# A minibinder against a plant RING-type domain

The surface covered by this 80-residue helical minibinder is a helix and its neighbouring loops on a RING-type domain-containing protein from Mesangiospermae. All structures and changes in binding described here come from computation, not from laboratory measurement.

Target sequence: MLLSVFLALFLPCAGKGLSAAELSKLPEVAAKELPMGNECAVCLDDIEPEQIARRIPVCNHGFHIECADRWLAKHPFCPVCRGKIDRERLVVDPDGGDGEDSPV

Starting binder: DPLDLDKFYREFRQYVPGISEEEFRRMVDRILNSSDRGVHMDDLEYLKNKYGVSIEKLFDVMEIFRRIKRRWKRLRRAQQ

Co-folded model of the target and the binder:
């Protein structure tokens, strides 16, 4: 019973979207800082330069927060390059601590 | 037809066989004129459910819509 439920979820998990917790782990940056440009491929409108956007880590494509979350909640793939979002790389990176920028 | 929607419809039908031109034009109208950023997400789900469009073809459908909207934006800028 539990095994068959997990097998069903496991087999189609490529089509299952990201949870709210997984979405919150994606980078957030000002749209003017997006490497690939500030046109949101989900809503097909530009992102205002000062607006905070969601960035996909591997391909660096960016989207409105709301647009990214709607798309990725259903389709765990970048809307532009079609690359699958690697959920397991969304965990907190333990190496991130020592790059402090605090010289006086 | 400044958007050349007849040409885009013929491309679109390659990915969504059986869709009427009326349905296609209504989807385009929603994408161009709606203030709801997520409205075409509902249209993509409709295509999947009614026409059995695969996820791979949905990406191609989205690219057609992106090309239409870029052309529309260019035409609007030319009218300023």
């Amino acid at each position: 019973m539990l095994l068959s439920v997990f097998l069903a979820l496991f087999l189609p998990c490529a089509g299952k979207g990201l949870s709210a917790a997984e979405l919150s782990k994606l980078p957030e940056v000002a749209a003017k800082e997006l490497p690939m440009g500030n046109e949101c491929a989900v809503c097909l409108d530009d992102i205002e330069p000062e607006q905070i956007a969601r960035r996909i880590p591997v391909c660096n494509h960016g989207f409105h927060i709301e647009c990214a979350d709607r798309w990725l909640a259903k389709h765990p793939f970048c809307p532009v390059c079609r690359g699958k979002i690697d959920r397991e790389r969304l965990v907190v990176d333990p190496d991130g601590g020592d790059g402090e920028d605090s010289p006086v | 037809d400044p958007l050349d929607l007849d040409k885009f419809y013929r491309e679109f039908r390659q990915y969504v066989p059986g869709i009427s031109e009326e349905e296609f034009r209504r989807m385009v109208d929603r994408i161009l004129n709606s203030s709801d950023r997520g409205v075409h997400m509902d249209d993509l789900e409709y295509l999947k459910n009614k026409y059995g469009v695969s996820i791979e073809k949905l990406f191609d459908v989205m690219e057609i819509f992106r090309r239409i909207k870029r052309r529309w934006k260019r035409l609007r800028r030319a009218q300023q």

Target W71, F77 and P79 form a hydrophobic patch bordered by H75 and R82. Beside it, a loop presents V42 and L44 between the acidic E39 and D45. Each trial mutates the current lead, initially the starting binder, and is compared with it.

## Helix 4 and the loop before helix 3

Trial 1 combines D36L, F59W and K69S. Binder D36 grazes target R70, F59 lies against target W71, F77, P79 and R82, and K69 touches target L44 while pairing with D45. The variant is a far poorer predicted binder. It has no reliable modelled placement, so its contacts are unknown. Serine's inability to form the salt bridge and tryptophan's bulk are both possible causes.

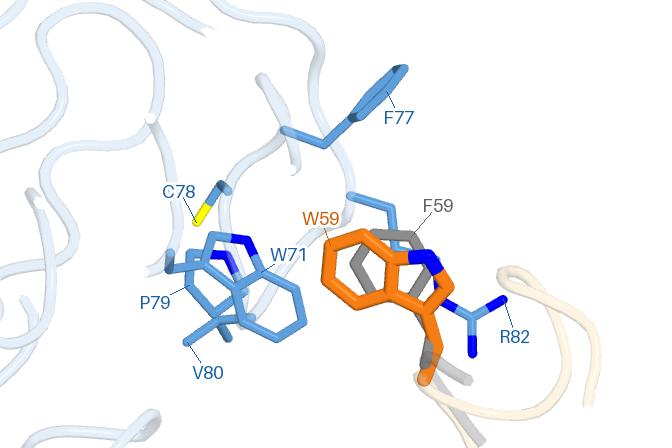
F59W near target W71, F77, P79 and R82, with the old side chain gray, the new one orange and target residues blue. In every panel, a dashed line is a polar contact in that particular model; the text goes by what most predictions agree on, which may be fewer bonds.

Trial 2 makes R37P, H40N and R66L. Binder R37 rests on target C43, H64 and C67, H40 touches target V42 and hydrogen-bonds to its backbone, and R66 meets target A41 and L44. A far poorer predicted binder results, with no dependable pose. Proline may distort the binder's loop, but its effect cannot be separated from the others.

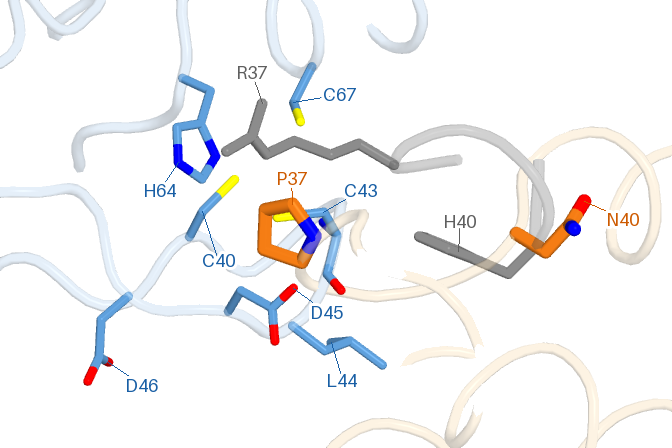
R37P and H40N, overlaid on the earlier pose, near target C43, L44, H64 and C67.

Trial 3 tests I55Q, replacing a helix 4 isoleucine that leans on target H75. Predicted binding is about the same, and the lead is unchanged. Glutamine only brushes target W71 and H75, suggesting that the position contributes little in this pose.

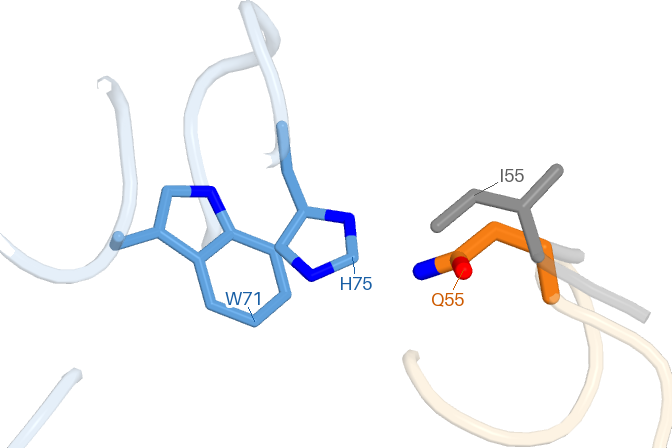
I55Q beside target W71 and H75.

Trial 4 brings together R37L, H40I and F59W. The original residues contact the target around C43, at V42 and on the W71 patch, respectively. This is a poorer predicted binder, and its position on the target is uncertain. Leucine and isoleucine give up side-chain hydrogen bonding, while tryptophan may crowd the patch; any of these could matter.

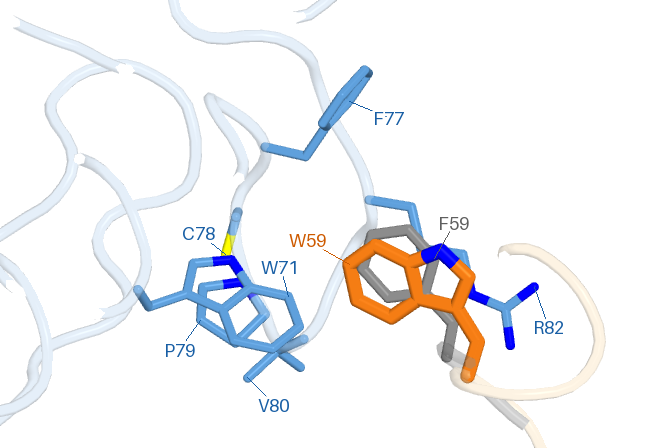
F59W with target W71, F77, P79 and R82.

Trial 5 introduces R37M, E45K and R66E. Binder R37 lies along target C43, H64 and C67, E45 just reaches target K74, and R66 sits against target A41 and L44. The combination is a far poorer predicted binder, without a trustworthy pose. Repulsion is plausible, since the charge reversals would put lysine near target K74 and glutamate near target E39, though neither is tested alone.

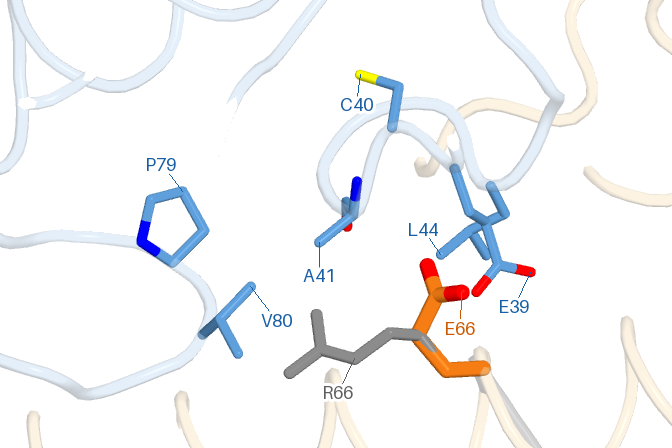
R66E, overlaid on the earlier pose, near target E39, A41 and L44.

Trial 6 changes only the phenylalanine that covers target W71, F77, P79 and R82, with F59I. It gives a poorer predicted binder, for which no clear pose emerges. Isoleucine is also hydrophobic, so the patch probably needs the particular size and flat shape of the ring.

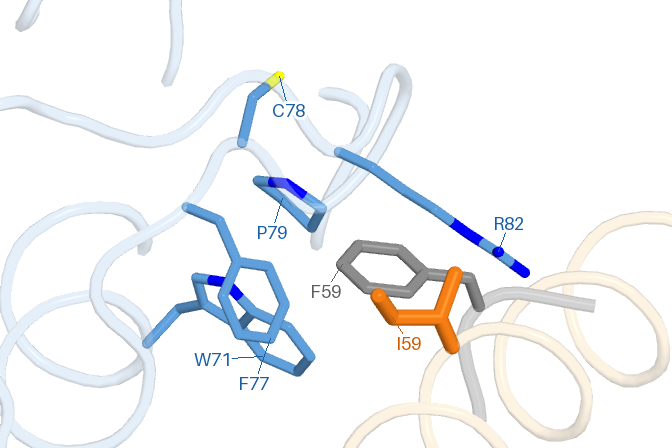
F59I among target W71, F77, P79 and R82.

Trial 7 is K69F, at the binder lysine that touches target L44 and forms a salt bridge with D45. The variant is a poorer predicted binder and cannot be placed with confidence. Lysine likely suits this spot because it offers a carbon chain to the leucine and a charge to the aspartate, whereas phenylalanine is only hydrophobic.

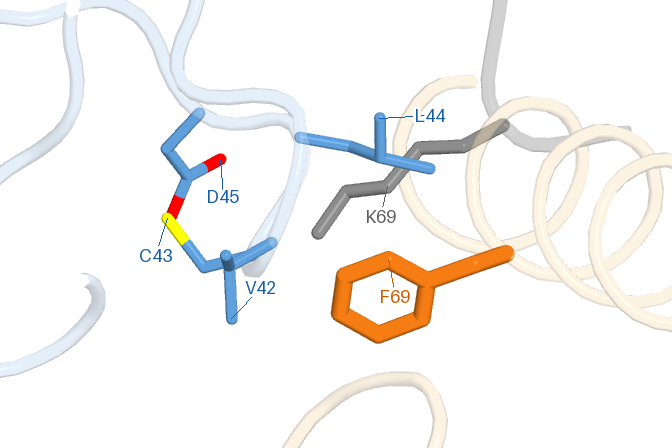
K69F near target L44 and D45.

## The binder's helices and the L44 and W71 contacts

Trial 8 makes F12V in helix 1, where the phenylalanine has no consistent contact with the target. This is a far better predicted binder and becomes the current lead. Valine makes no steady contact either, but binder H40 now meets target L44, M41 reaches target R70, and D42 forms a salt bridge with that arginine. The effect appears indirect: a smaller side chain may let the binder's helices settle differently and present helix 3 more favorably.

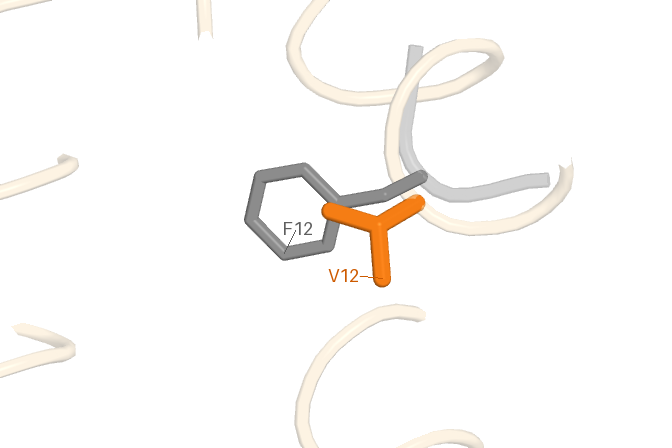
F12V, with no target residue close enough to be drawn.

Trial 9 puts F59D into the new lead, whose phenylalanine still spans target W71, F77, P79 and R82. The result is a far poorer predicted binder with an unresolved pose. Although aspartate could in principle pair with target R82, it probably leaves the hydrophobic patch uncovered and is costly to bury.

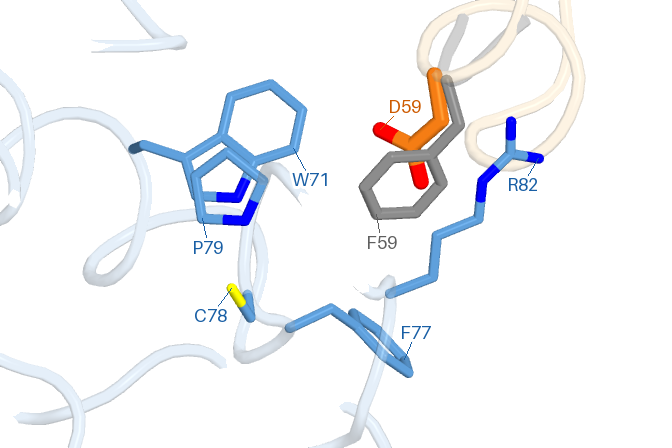
F59D, overlaid on the earlier pose, near target W71, F77, P79 and R82.

Trial 10 tries I31W in helix 2, where the isoleucine now touches target L44. Tryptophan makes this a far poorer predicted binder. It only skims target V42 and C43, while binder H40 returns from target L44 to its original V42 contacts. Binder K73 loses a salt bridge to target D46, and binder D36 gains one to target R70. The large ring seems to push the interface out of the lead's arrangement.

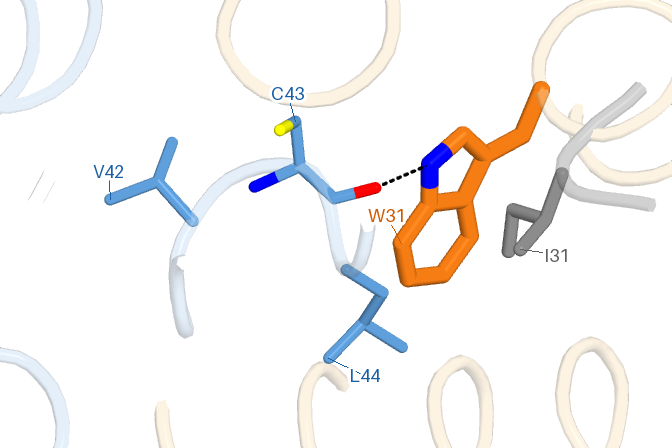
I31W beside target V42, C43 and L44.

Trial 11 combines D42V, F59V and K69L. Binder D42 pairs with target R70, F59 covers the W71 patch, and K69 contacts target L44, its backbone and D45. The variant is a far poorer predicted binder and has no credible pose. Removing salt-bridge partners along with the aromatic ring probably costs too much, though each mutation's share is unknown.

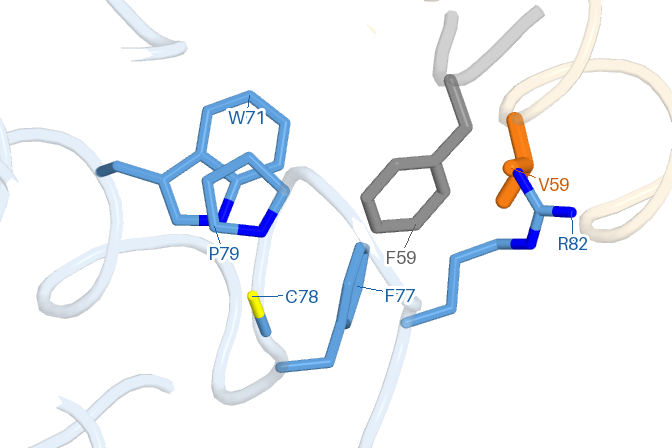
F59V with target W71, F77, P79 and R82.

## Helix 3 and the target's R70 and K74

Trial 12 makes H40L, M41D and K73R. Binder H40 touches target L44, M41 lies against target R70 and W71, and K73 pairs with target E39 and D46. It is neither a better nor a poorer predicted binder to any clear degree, and is not carried forward. Binder L40 keeps the L44 contact, and D41 trades hydrophobic contact for salt bridges to target R70 and K74. Binder R73 pairs with target E39 and D45 and hydrogen-bonds to the L44 backbone, while binder I31 loses touch with L44. Gains and losses may cancel.

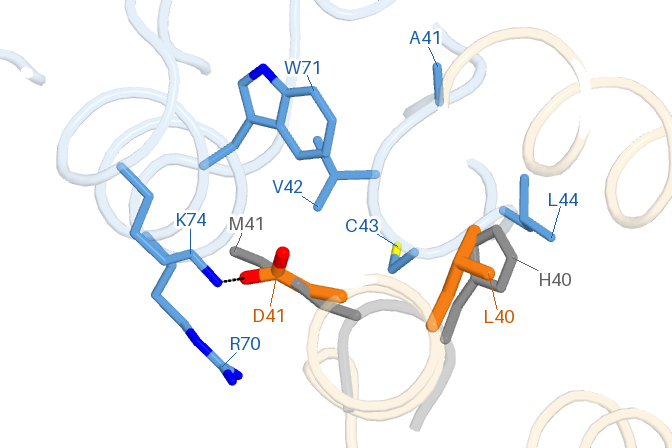
M41D and H40L near target L44, R70, W71 and K74.

Trial 13 tests D42N, at the binder aspartate that forms a salt bridge with target R70. The variant is a better predicted binder and takes over as the current lead. Asparagine hydrogen-bonds to the same arginine, and binder E45 gains a salt bridge to it. A neutral amide may hold the arginine while leaving its charge available to the glutamate.

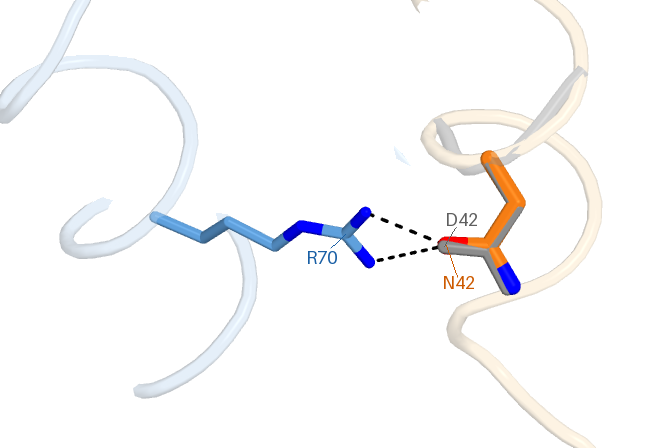
D42N beside target R70.

Trial 14 introduces F8Y, K48E and I55L. Binder F8 has no lasting target contact, K48 grazes target H75, and I55 now rests on target W71 and H75. Together they give a better predicted binder, and all three are carried forward. Binder E48 forms a salt bridge with target K74 and a hydrogen bond with H75, L55 extends its contact to target F77, and Y8 makes no steady contact. Better charge matching and fuller coverage of the patch are both plausible, but no mutation can be credited individually.

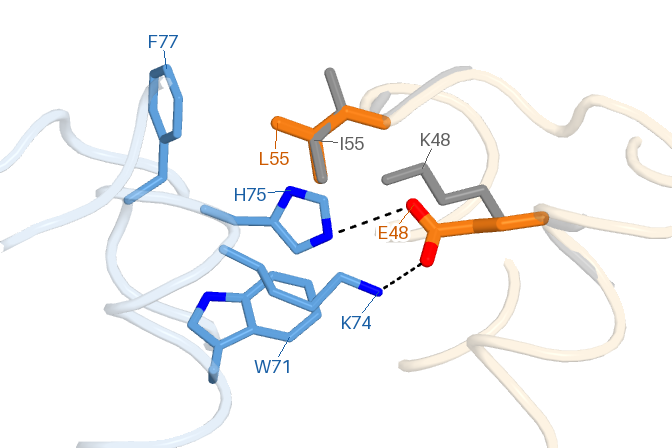
I55L and K48E with target W71, K74, H75 and F77.

## The aromatic patch and its rim

Trial 15 is L55H, replacing the leucine that touches target W71, H75 and F77. Histidine yields a poorer predicted binder. It contacts target H75 and F77 and hydrogen-bonds to H75, but no longer reaches W71, and binder E48 loses its own bond to H75. Polar glutamine was tolerated here in the starting binder, so the cost probably comes from disturbing contacts that developed later.

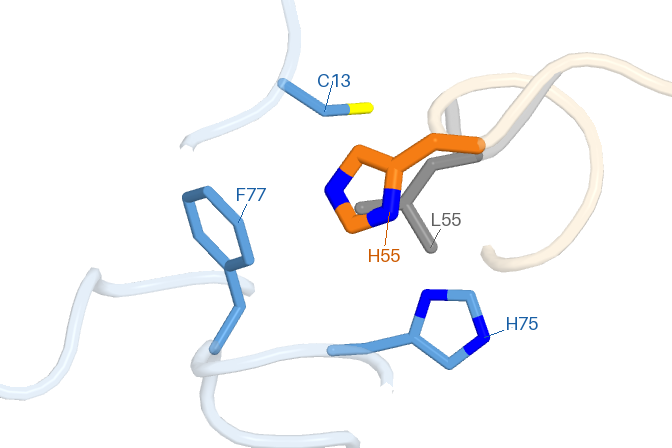
L55H near target H75 and F77, with the old binder overlaid on the new pose.

Trial 16 combines R37A, F59G and E63Y. Binder R37 lies on target C43, H64 and C67, with a hydrogen bond to H64 and a salt bridge to E66. Binder F59 covers the W71 patch, and E63 pairs with target R82. This is a far poorer predicted binder. Alanine retains only C67, glycine scarcely reaches R82, and tyrosine finds no stable partner. Helix 3 also loses its polar links to target R70 and K74. A few contacts appear around target V42, L44 and D45, but apparently cannot offset such widespread losses.

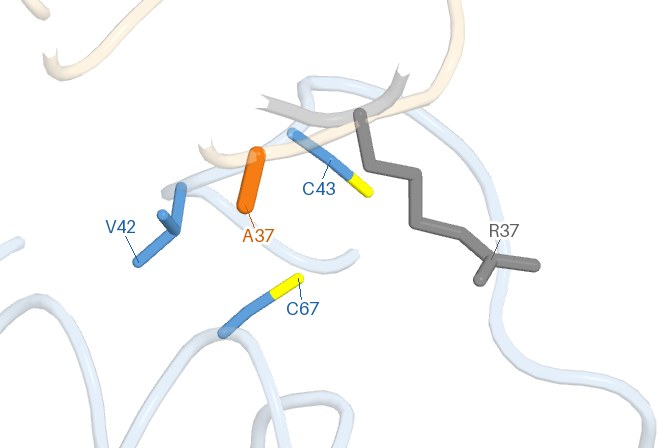
R37A near target V42, C43 and C67, with the old binder overlaid on the new pose.

Trial 17 makes N42H, F59Y and R66K. Binder N42 hydrogen-bonds to target R70, F59 meets target W71, F77, P79 and R82, and R66 lies along target E39, A41 and L44. These conservative-looking mutations produce a poorer predicted binder. Histidine only brushes R70, lysine keeps just L44, and tyrosine gains a hydrogen bond to the target C78 backbone but loses F77. Binder M41 picks up target V42, while E63 loses its salt bridge to target R82. Several small losses may add up.

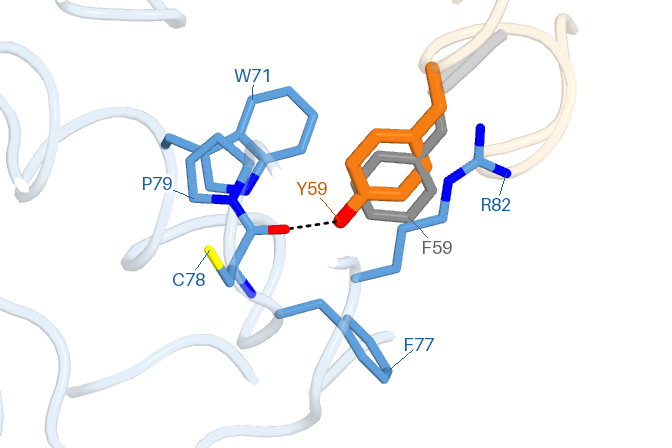
F59Y with target W71, F77, C78, P79 and R82.

## The interface as a whole

The best design is the lead from trial 14, carrying F8Y, F12V, D42N, K48E and I55L. It is a far better predicted binder than the start, with a confidently modelled interface.

Final binder: DPLDLDKYYREVRQYVPGISEEEFRRMVDRILNSSDRGVHMNDLEYLENKYGVSLEKLFDVMEIFRRIKRRWKRLRRAQQ

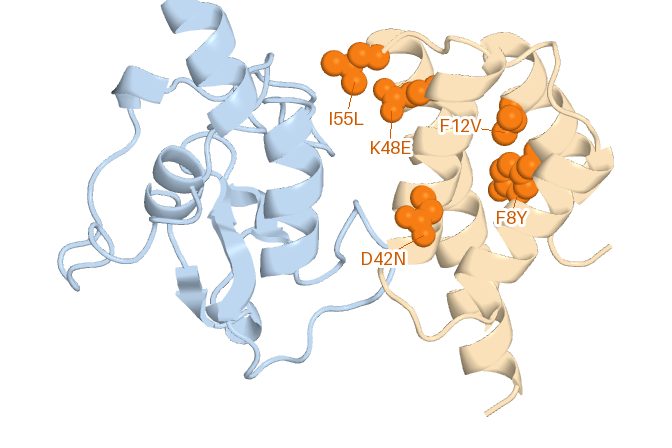
The final complex, with the target pale blue, the binder pale orange and side chains that differ from the start as orange spheres.

The predictions favor hydrophobic coverage of target W71 and F77, with phenylalanine at binder position 59, supported by L55, L58, M62 and M41. Every variant that replaces F59 fares worse, although only isoleucine and aspartate are tested alone. Around target L44, they favor the compact binder I31 and the long, basic K69, which also pairs with target D45.

The surrounding charges are best met by complementary side chains. Binder N42 and E45 engage target R70, E48 engages target K74 and H75, and D60 and E63 engage target R82. Binder R70 and K73 face target E39 and D46. Binder R37 and R66 seem worth keeping, though they are only ever changed alongside other residues.

Away from the interface, the predictions favor valine over phenylalanine at binder position 12. They argue against tryptophan at 31, histidine at 55, phenylalanine at 69 and, most consistently, giving up the phenylalanine at 59.